A helical minibinder for a bacterial tetratricopeptide repeat protein

A surface that mixes exposed hydrophobic side chains with lysines and arginines sets a partner two tasks: to cover the nonpolar groups, and to leave the neighbouring charges solvated or paired. The target here, a bacterial tetratricopeptide repeat protein, presents such a surface across its helices and a long, proline-containing loop.

The target sequence is: MAGTNIEELVARGIRAANSGKTSLALECFEEAVERRNTPANWSYLAFCLAKERRQFDRAIQLCQEAIRKDPQNAVHYLNLGRVHLLAGRTKDAIHVFRQGLLYEANAHIEAELRKIGLRKPPVVGFLRRDHPINKYLGIFMKKLRLR

The starting design, a 65-residue minibinder, is: FEPPENYTEEDKDYARYLIDVLEFLHDEFTEEYNNSSSSSERRRLRQDLLDIEKDIRGLRKIVAQ

The two are predicted to dock like this:
Amino acid sequence: MAGTNIEELVARGIRAANSGKTSLALECFEEAVERRNTPANWSYLAFCLAKERRQFDRAIQLCQEAIRKDPQNAVHYLNLGRVHLLAGRTKDAIHVFRQGLLYEANAHIEAELRKIGLRKPPVVGFLRRDHPINKYLGIFMKKLRLR
Amino acid sequence: FEPPENYTEEDKDYARYLIDVLEFLHDEFTEEYNNSSSSSERRRLRQDLLDIEKDIRGLRKIVAQ
């Protein structure tokens, strides 16, 4: 009994991806896609490839294919949004995350959007006291909560 | 007004992030403006859009330094 239950492998990969253990997640999903070709396995693999191998163009294409085959699954939008964040494309990530939430609630997408809205400046003096950053981030957070 | 001589790459990266957030908000307010039938609401949104555009220009100067 090799302990290669595909459902257990995928579940371990998902937990690893969502907890920042993306090297472990990459190993899981490289094996998972070989054994079972599902849109979710491909979109998780895409995120892992972007994070660990910086293969952003390939990762975007894989996520877009997963969305094309399974457009109402928020997981694909979670993974594509994460790929956009890694590529420095925060506006694209926000749009993709919100699109995923139109189809179904997803706590990981909501956590990603909160991190975007709560991101702190690197130096206190960078933001002058009259800069309206807190106003804009407050508006952003409010829009996220209005679903 | 603060004219810092040097912005770090972290400062510029944060400014790029803020530009992206502001551009998202600009798109949202533009959509609300286009869908609004209220003259007073459109006037408020227009002012918000102008304010965002000004703040984006300021952030772009930070990135360019």
């Amino acid at each position: 009994m090799a302990g290669t239950n595909i459902e257990e492998l995928v579940a371990r990969g998902i937990r690893a991806a969502n907890s920042g253990k993306t090297s472990l997640a990459l190993e899981c999903f490289e094996e998972a896609v070989e054994r079972r070709n599902t849109p979710a396995n491909w979109s998780y693999l895409a995120f892992c490839l972007a994070k660990e191998r910086r293969q952003f163009d390939r990762a975007i294409q894989l996520c877009q294919e997963a969305i094309r085959k399974d457009p109402q699954n928020a997981v694909h939008y979670l993974n594509l949004g994460r790929v956009h964040l890694l590529a420095g494309r925060t506006k694209d990530a926000i749009h993709v995350f919100r699109q995923g939430l139109l189809y179904e609630a997803n706590a990981h997408i909501e956590a990603e959007l909160r991190k975007i809205g709560l991101r702190k400046p690197p130096v206190v003096g960078f933001l002058r006291r009259d800069h309206p950053i807190n106003k804009y981030l407050g508006i952003f957070m409010k829009k996220l909560r209005l679903r | 007004f603060e004219p810092p001589e040097n912005y770090t790459e972290e400062d510029k990266d944060y400014a790029r992030y803020l530009i992206d957030v502001l551009e998202f908000l600009h798109d949202e307010f533009t959509e609300e403006y286009n869908n609004s039938s209220s003259s007073s609401e459109r006037r408020r949104l227009r002012q918000d859009l102008l304010d965002i555009e000004k703040d984006i220009r300021g952030l772009r100067k930070i990135v360019a330094q």

All structures and outcomes here are computed, with each verdict resting on a predicted interface and none on an experiment. Each mutant is made from, and compared with, the best design so far, called the incumbent. Residues numbered up to 65 in this account belong to the binder, and all those with higher numbers belong to the target.

The first mutant combines Asp11Asn, Tyr14Trp and Leu25Val in the first helix. Asp11 touches the target's Phe126, Tyr14 lies along the loop from Arg119 to Pro122, and Leu25 meets Tyr136, Phe140 and Lys143. The modelled interface deteriorates sharply. No reliable binding arrangement emerges, so the damage cannot be traced to a particular contact.

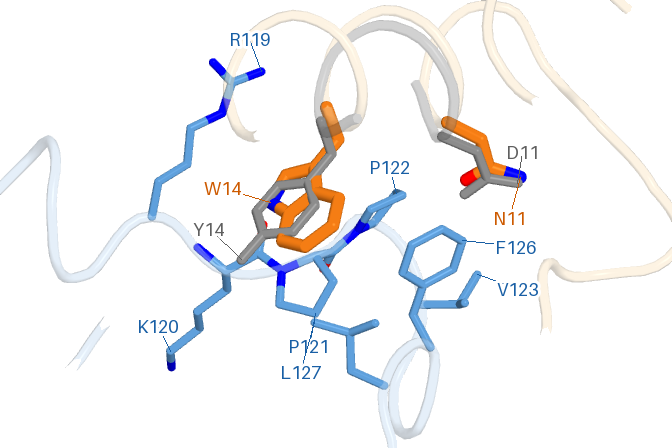
Tyr14Trp and Asp11Asn beside target Arg119, Pro122 and Phe126, with old side chains gray, new ones orange and target residues blue. Only one of the repeated predictions is pictured each time, with dashes for its possible hydrogen bonds; some don't hold up in repeat predictions, and the text doesn't count them.

The next mutant pairs Phe24Tyr with Asp51Gln. Phe24 rests among the target's Ile94, His95, Arg98 and Phe140, while Asp51, in the second helix, only grazes Tyr136. The result is a large predicted gain, and this mutant becomes the incumbent. Tyr24 keeps the ring in place and hydrogen-bonds to Arg98, and Gln51 settles against Pro132 and Tyr136. Elsewhere, the binder's Phe1 reaches the target loop, although Tyr14 and Asp20 lose hydrogen bonds. A phenol plausibly suits a nonpolar patch edged by arginine, but the two changes share the credit.

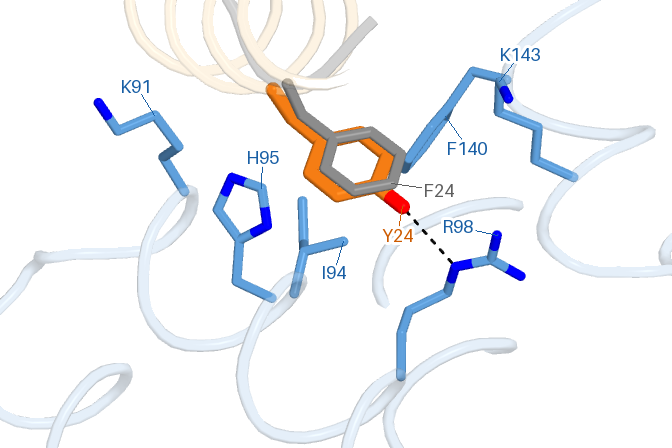
Phe24Tyr among target Ile94, His95, Arg98 and Phe140.

Pro4Tyr, Asp13Glu and Tyr24Phe follow. Pro4 has no lasting target contact, Asp13 forms a salt bridge with Arg119, and Tyr24 bonds to Arg98. The combination is predicted to be strongly deleterious. Tyr4 reaches Gly125 and Phe126 and Glu13 keeps the bridge, but Phe24 lacks the hydrogen bond and Tyr14 loses some loop contacts. This fits a role for the hydroxyl at position 24 without isolating it.

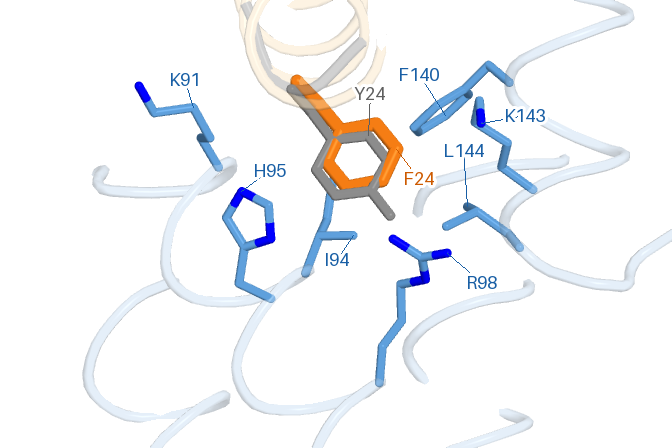
Tyr24Phe with target Ile94, His95, Arg98, Phe140 and Lys143.

Another mutant carries Phe1Asn, Asp48Pro and Gln51Leu. Phe1 lies against Phe126, Leu127, His131 and Ile133; Asp48 pairs with Lys135 and hydrogen-bonds to Tyr136; Gln51 touches Pro132 and Tyr136. A predicted loss follows. Asn1 and Pro48 hold no steady contact, and Leu51 only brushes Lys135 and Tyr136. The binder probably loosens in two places, and proline may also strain its second helix.

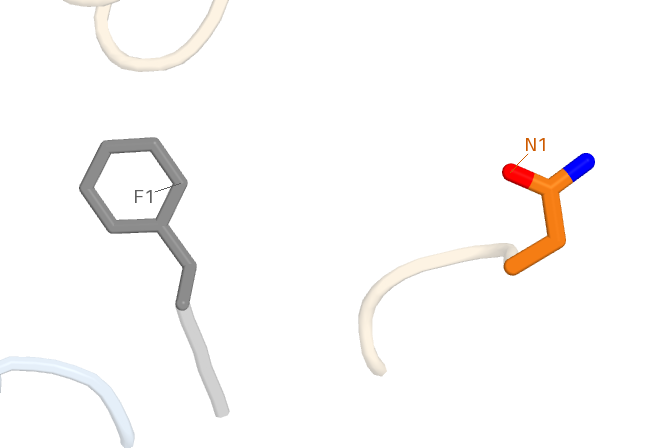
Phe1Asn, with the old binder laid onto the new pose and no target residue near enough to draw.

Glu10Arg and Asp13Glu alter residues that contact Pro122 and pair with Arg119, respectively. Together they are predicted to be harmful. Both new side chains make only glancing contact, and the salt bridge disappears. Since Glu13 keeps that bridge in an earlier mutant, its extra length is an incomplete explanation; added positive charge near a basic loop may contribute.

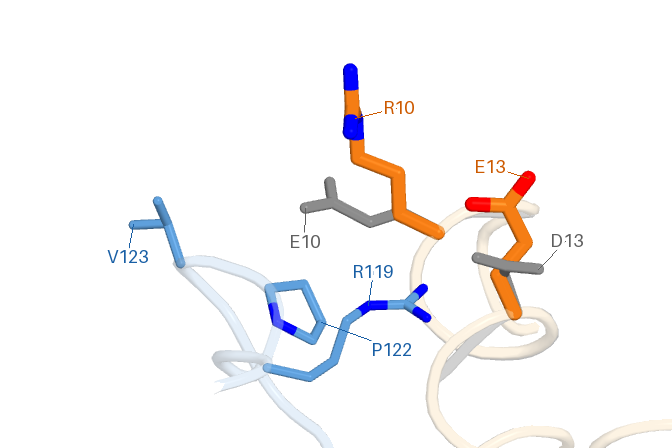
Glu10Arg and Asp13Glu near target Arg119, Pro122 and Val123.

Next come Asp11Glu, Glu23Lys and Asp48Asn, at positions that meet Phe126, Lys91, and Lys135 with Tyr136, respectively. The modelled interface deteriorates markedly. Glu11 and Lys23 still touch the target, but Asn48 gives up the salt bridge and hydrogen bond, and Phe1 loses much of its packing. Electrostatics offers a likely reason, since acids are removed beside target lysines and one is replaced by a like charge.

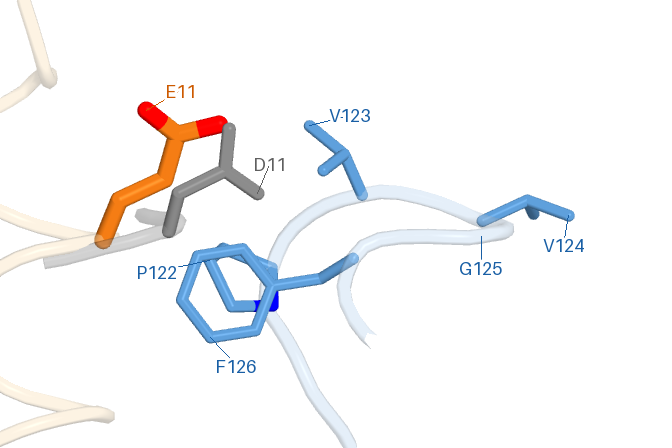
Asp11Glu beside the target loop from Pro122 to Phe126.

Glu2Val is combined with Tyr24Asp. Glu2 makes a backbone hydrogen bond with Phe126 and touches Arg128, while Tyr24 covers Ile94, His95 and Phe140. The predicted loss is large, and the binder can no longer be placed with confidence. Aspartate might complement Arg98 in charge, but it is probably too small and polar to stand in for the ring.

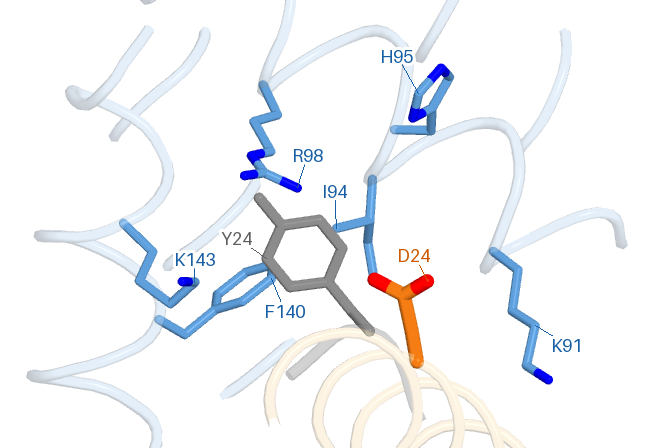
Tyr24Asp with target Ile94, His95, Arg98 and Phe140.

Phe1Ser, Ala15Asp and Tyr24His change two residues that contact Phe126 and the one that bonds to Arg98. This set is predicted to be very harmful. It yields no dependable pose from which to read contacts. Removing a ring and adding a charge beside Phe126 could both be costly, so histidine cannot be judged separately.

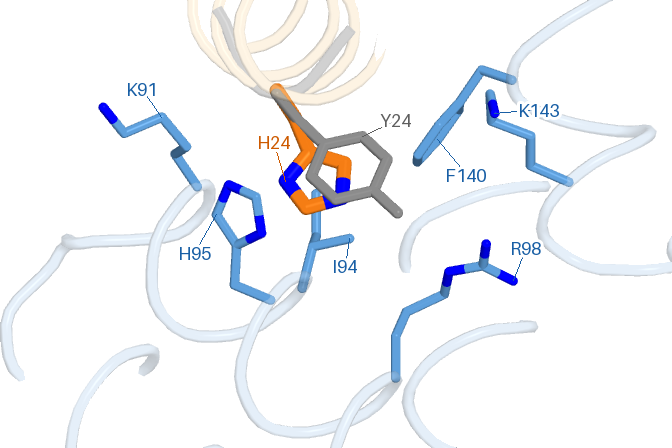
Tyr24His, laid onto the earlier design's pose, near target His95, Arg98 and Phe140.

In the mutant with Leu18Tyr and Phe29Asn, the original leucine sits against Phe126, Ile133 and Leu137, and the phenylalanine against Tyr136 and Ile139. The modelled interface deteriorates greatly. Tyr18 finds new neighbours and bonds to the Ile133 backbone, but Asn29 merely skims Lys143, and the binder's N-terminus loses contacts. The new hydrogen bonds in this mutant apparently do not repay the lost nonpolar packing.

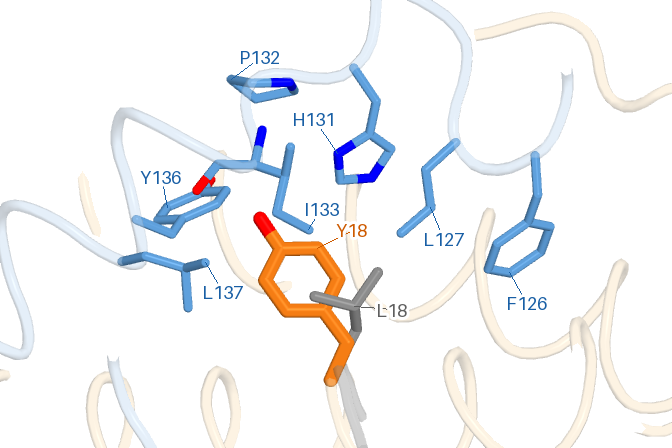
Leu18Tyr among target Phe126, Leu127, His131, Ile133 and Tyr136.

Glu10Phe and Tyr24Lys replace the acid beside Pro122 and the ring beside Arg98. The pair is predicted to be severely deleterious, leaving the binder's position uncertain. Lysine would bring positive charge close to Lys91 and Arg98 while removing a flat packing surface, though Phe10 may share the blame.

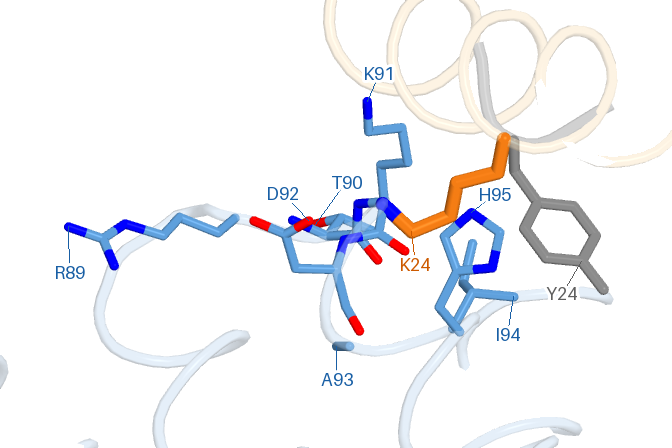
Tyr24Lys, laid onto the earlier design's pose, near target Thr90, Lys91, Ile94 and His95.

Phe1Trp, Asp55Val and Leu59Ile come next. Phe1 contacts Phe126, Leu127, His131 and Ile133; in the second helix, Asp55 touches Ile133, and Leu59 touches Phe126 and Ile133. The modelled interface improves, and all three changes pass into the new incumbent. Trp1 hydrogen-bonds to the Gly125 backbone and lies against Leu127 and Arg128, while Glu2 loses its backbone bond. Val55 stays on Ile133, which Ile59 scarcely reaches. The benefit may come from the new hold on the loop, from a nonpolar neighbour for Ile133, or from both.

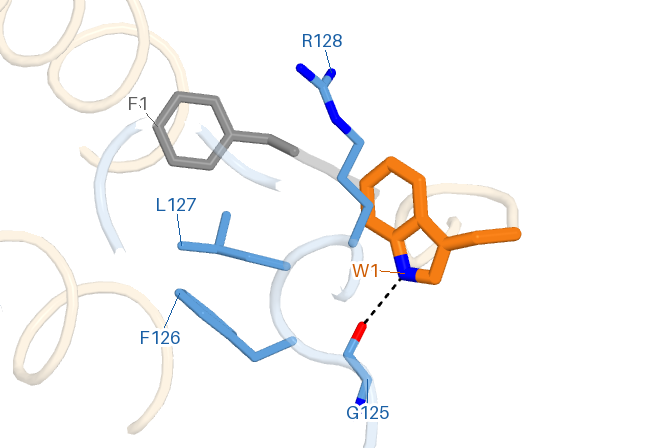
Phe1Trp beside target Gly125 to Arg128, with the old binder laid onto the new pose.

Tyr24Pro and Asp48Ser act on the residues that bond to Arg98 and to Lys135 and Tyr136. A heavy predicted loss results, with no trustworthy model of the complex. Proline lacks both the aromatic ring and the backbone NH that a helix uses, and serine cannot form a salt bridge, so either could contribute.

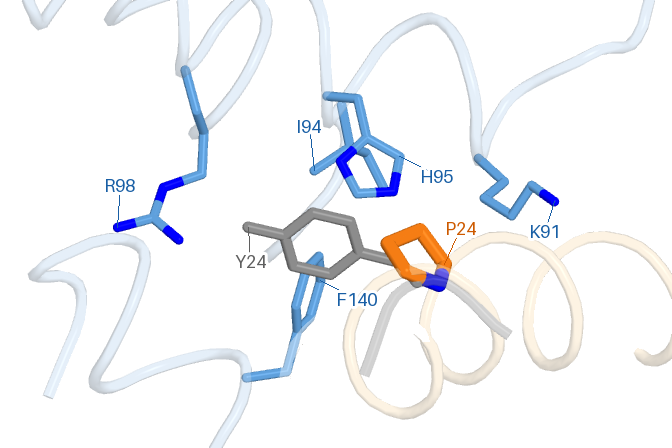
Tyr24Pro, laid onto the earlier design's pose, near target Ile94, His95 and Arg98.

Another mutant joins Asp20Phe, Leu25Val and Glu28Gln. Asp20 bonds to the Thr90 backbone, Leu25 meets Tyr136, Phe140 and Lys143, and Glu28 bridges to Arg98 and Lys143. These changes are predicted to be highly harmful. Phe20 contacts Lys91, Ile94 and Phe140, Val25 contacts Ile139 and Phe140, and Gln28 touches Lys143 without ion pairing. Trp1 also releases the loop. Extra hydrophobic contact seems a poor exchange for these polar interactions.

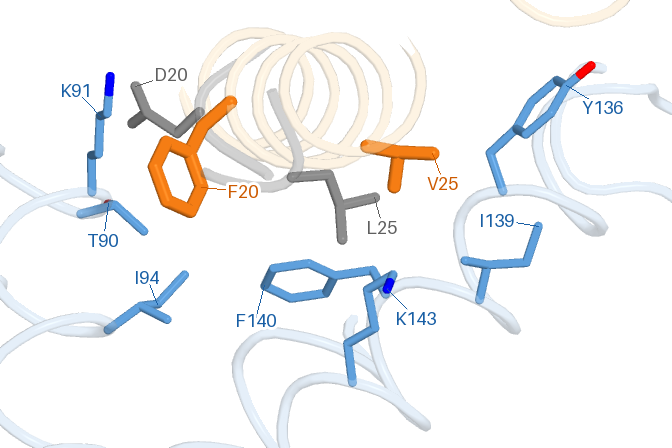
Asp20Phe and Leu25Val with target Thr90, Lys91, Tyr136 and Phe140.

Glu10Pro and Gln51Glu change the neighbours of Pro122 and Tyr136. Here the modelled interface deteriorates steeply. Glu51 gains a hydrogen bond to Tyr136, whereas Pro10 has no persistent target contact. Proline may disturb the start of the first helix, but the contacts alone do not explain so large an effect.

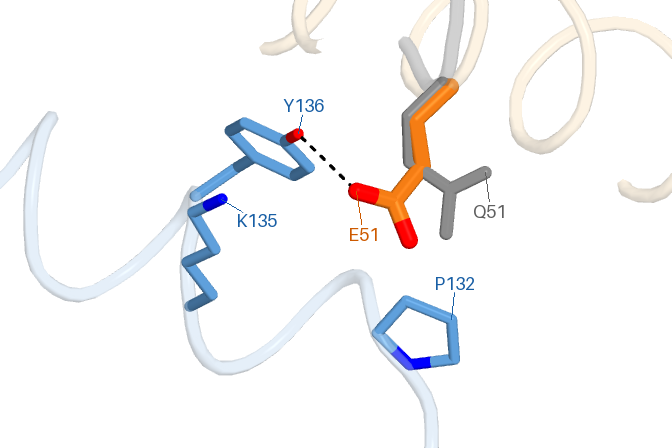
Gln51Glu beside target Pro132, Lys135 and Tyr136.

Asp11Trp, Tyr17Met and Phe29Trp span the first helix. Asp11 touches Phe126, Tyr17 bonds to the Ile116 backbone and leans on Arg119, and Phe29 covers Tyr136 and Ile139. The trio is predicted to be strongly deleterious, and no credible docking remains. Methionine cannot reproduce a hydroxyl's hydrogen bonding, and the tryptophans may crowd their sites.

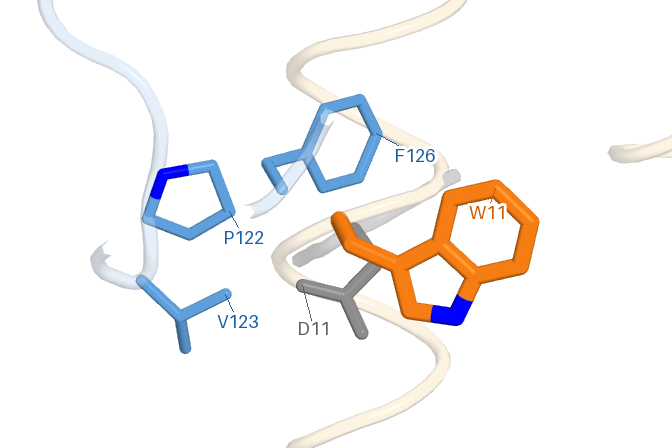
Asp11Trp, laid onto the earlier design's pose, near target Pro122, Val123 and Phe126.

Tyr24Leu, Glu28Asp and Val55His alter the ring on the Ile94 patch, the acid between Arg98 and Lys143, and a neighbour of Ile133. The outcome is a large predicted loss. Leu24 retains only Ile94 and Asp28 only Lys143, while His55 spreads over Pro132, Ile133 and Tyr136. Neither shortened side chain engages Arg98, which suggests that reach matters as well as hydrophobicity or charge.

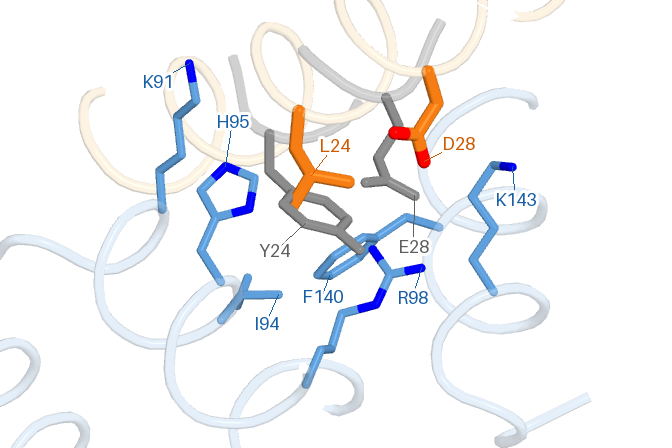
Tyr24Leu and Glu28Asp with target Ile94, Arg98, Phe140 and Lys143.

Asp27Ser accompanies Val55Met. Asp27 pairs with Lys91 and hydrogen-bonds to His95, and Val55 rests on Ile133. The modelled interface deteriorates substantially. Ser27 keeps the bond to His95 but not the salt bridge, and Met55 extends to His131, Pro132 and Tyr136. The missing charge may outweigh the wider contact, or methionine may be too bulky here.

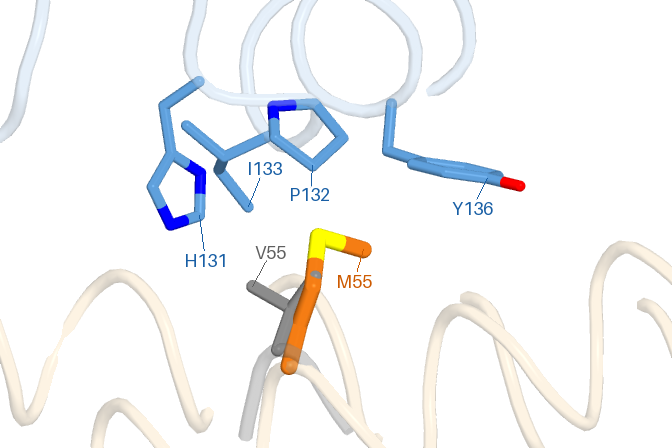
Val55Met among target His131, Pro132, Ile133 and Tyr136.

Tyr14Trp returns, now with Glu32Asp. Tyr14 lies across Arg119 to Pro122 and Phe126, and Glu32 pairs with Lys143. The two are predicted to be very harmful. Trp14 touches the same residues as the tyrosine, but Asp32 loses steady contact with the target. An acid too short to reach Lys143 is the simplest inference, although a poorer fit of tryptophan remains possible.

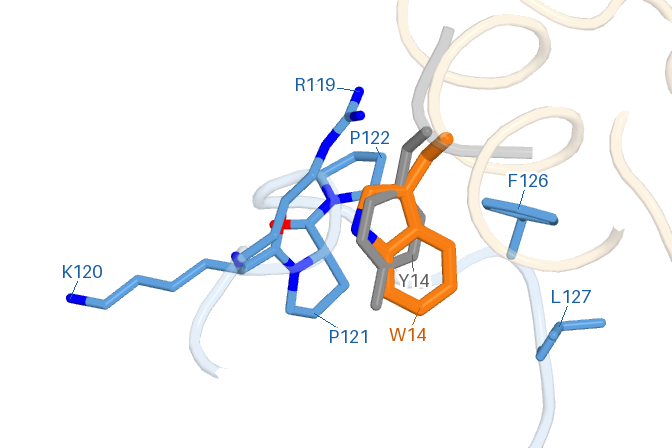
Tyr14Trp against target Arg119, Lys120, Pro121, Pro122 and Phe126.

Glu23Lys and Leu25Glu replace an acid beside Lys91 and the leucine against Tyr136, Phe140 and Lys143. The predicted loss is severe, and the complex has no well-defined arrangement. Repulsion between lysines and the cost of burying a carboxylate against aromatic rings are both plausible causes.

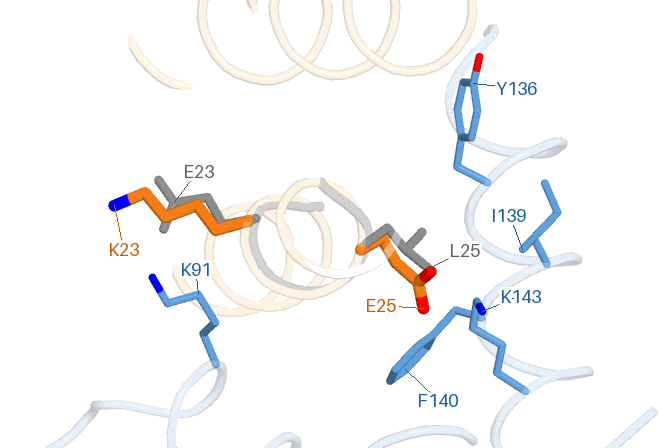
Leu25Glu and Glu23Lys, laid onto the earlier design's pose, near target Lys91, Tyr136 and Phe140.

The best design overall is the incumbent carrying Phe24Tyr and Asp51Gln together with Phe1Trp, Asp55Val and Leu59Ile. Its interface is modelled with confidence and represents a large predicted gain over the start.

Its sequence is: WEPPENYTEEDKDYARYLIDVLEYLHDEFTEEYNNSSSSSERRRLRQDLLQIEKVIRGIRKIVAQ

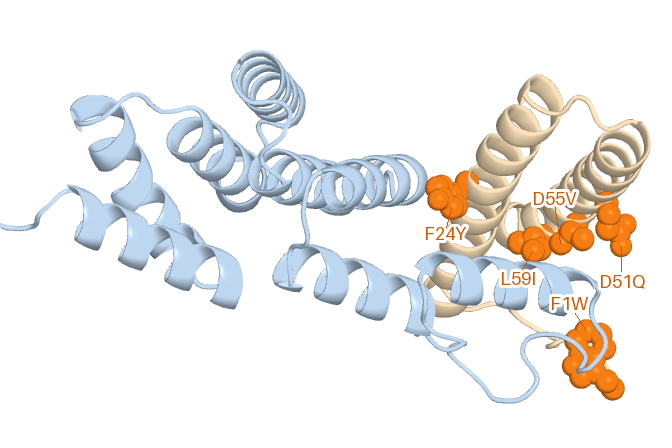
The whole final complex, with the target pale blue, the binder pale orange and side chains that differ from the start as orange spheres.

For this target, the predictions favor a nonpolar helical face bordered by acids. On the binder, Leu18, Val21, Leu22, Leu25 and Phe29 cover the target helix from Ile133 to Phe140, supported by Gln51, Ile52 and a compact Val55. Tyrosine is the favored residue of those tried at position 24, where it combines ring packing with a hydrogen bond to Arg98. Tyr14, Tyr17 and an aromatic residue at position 1 hold the target's long loop and its approach.

Around that face, the predictions favor carboxylates that reach the target's basic groups: Asp13 for Arg119, Asp27 for Lys91, Glu28 for Arg98 and Lys143, Glu32 for Lys143, and Asp48 for Lys135, with Asp20 and Glu23 also near Lys91. They disfavor mutants that neutralize or shorten these acids, add positive charge, put polar groups into the nonpolar face, or introduce proline into a helix, and larger side chains do not reliably help. Because every mutant carries several changes, these preferences are firmer as a pattern than as verdicts on single residues.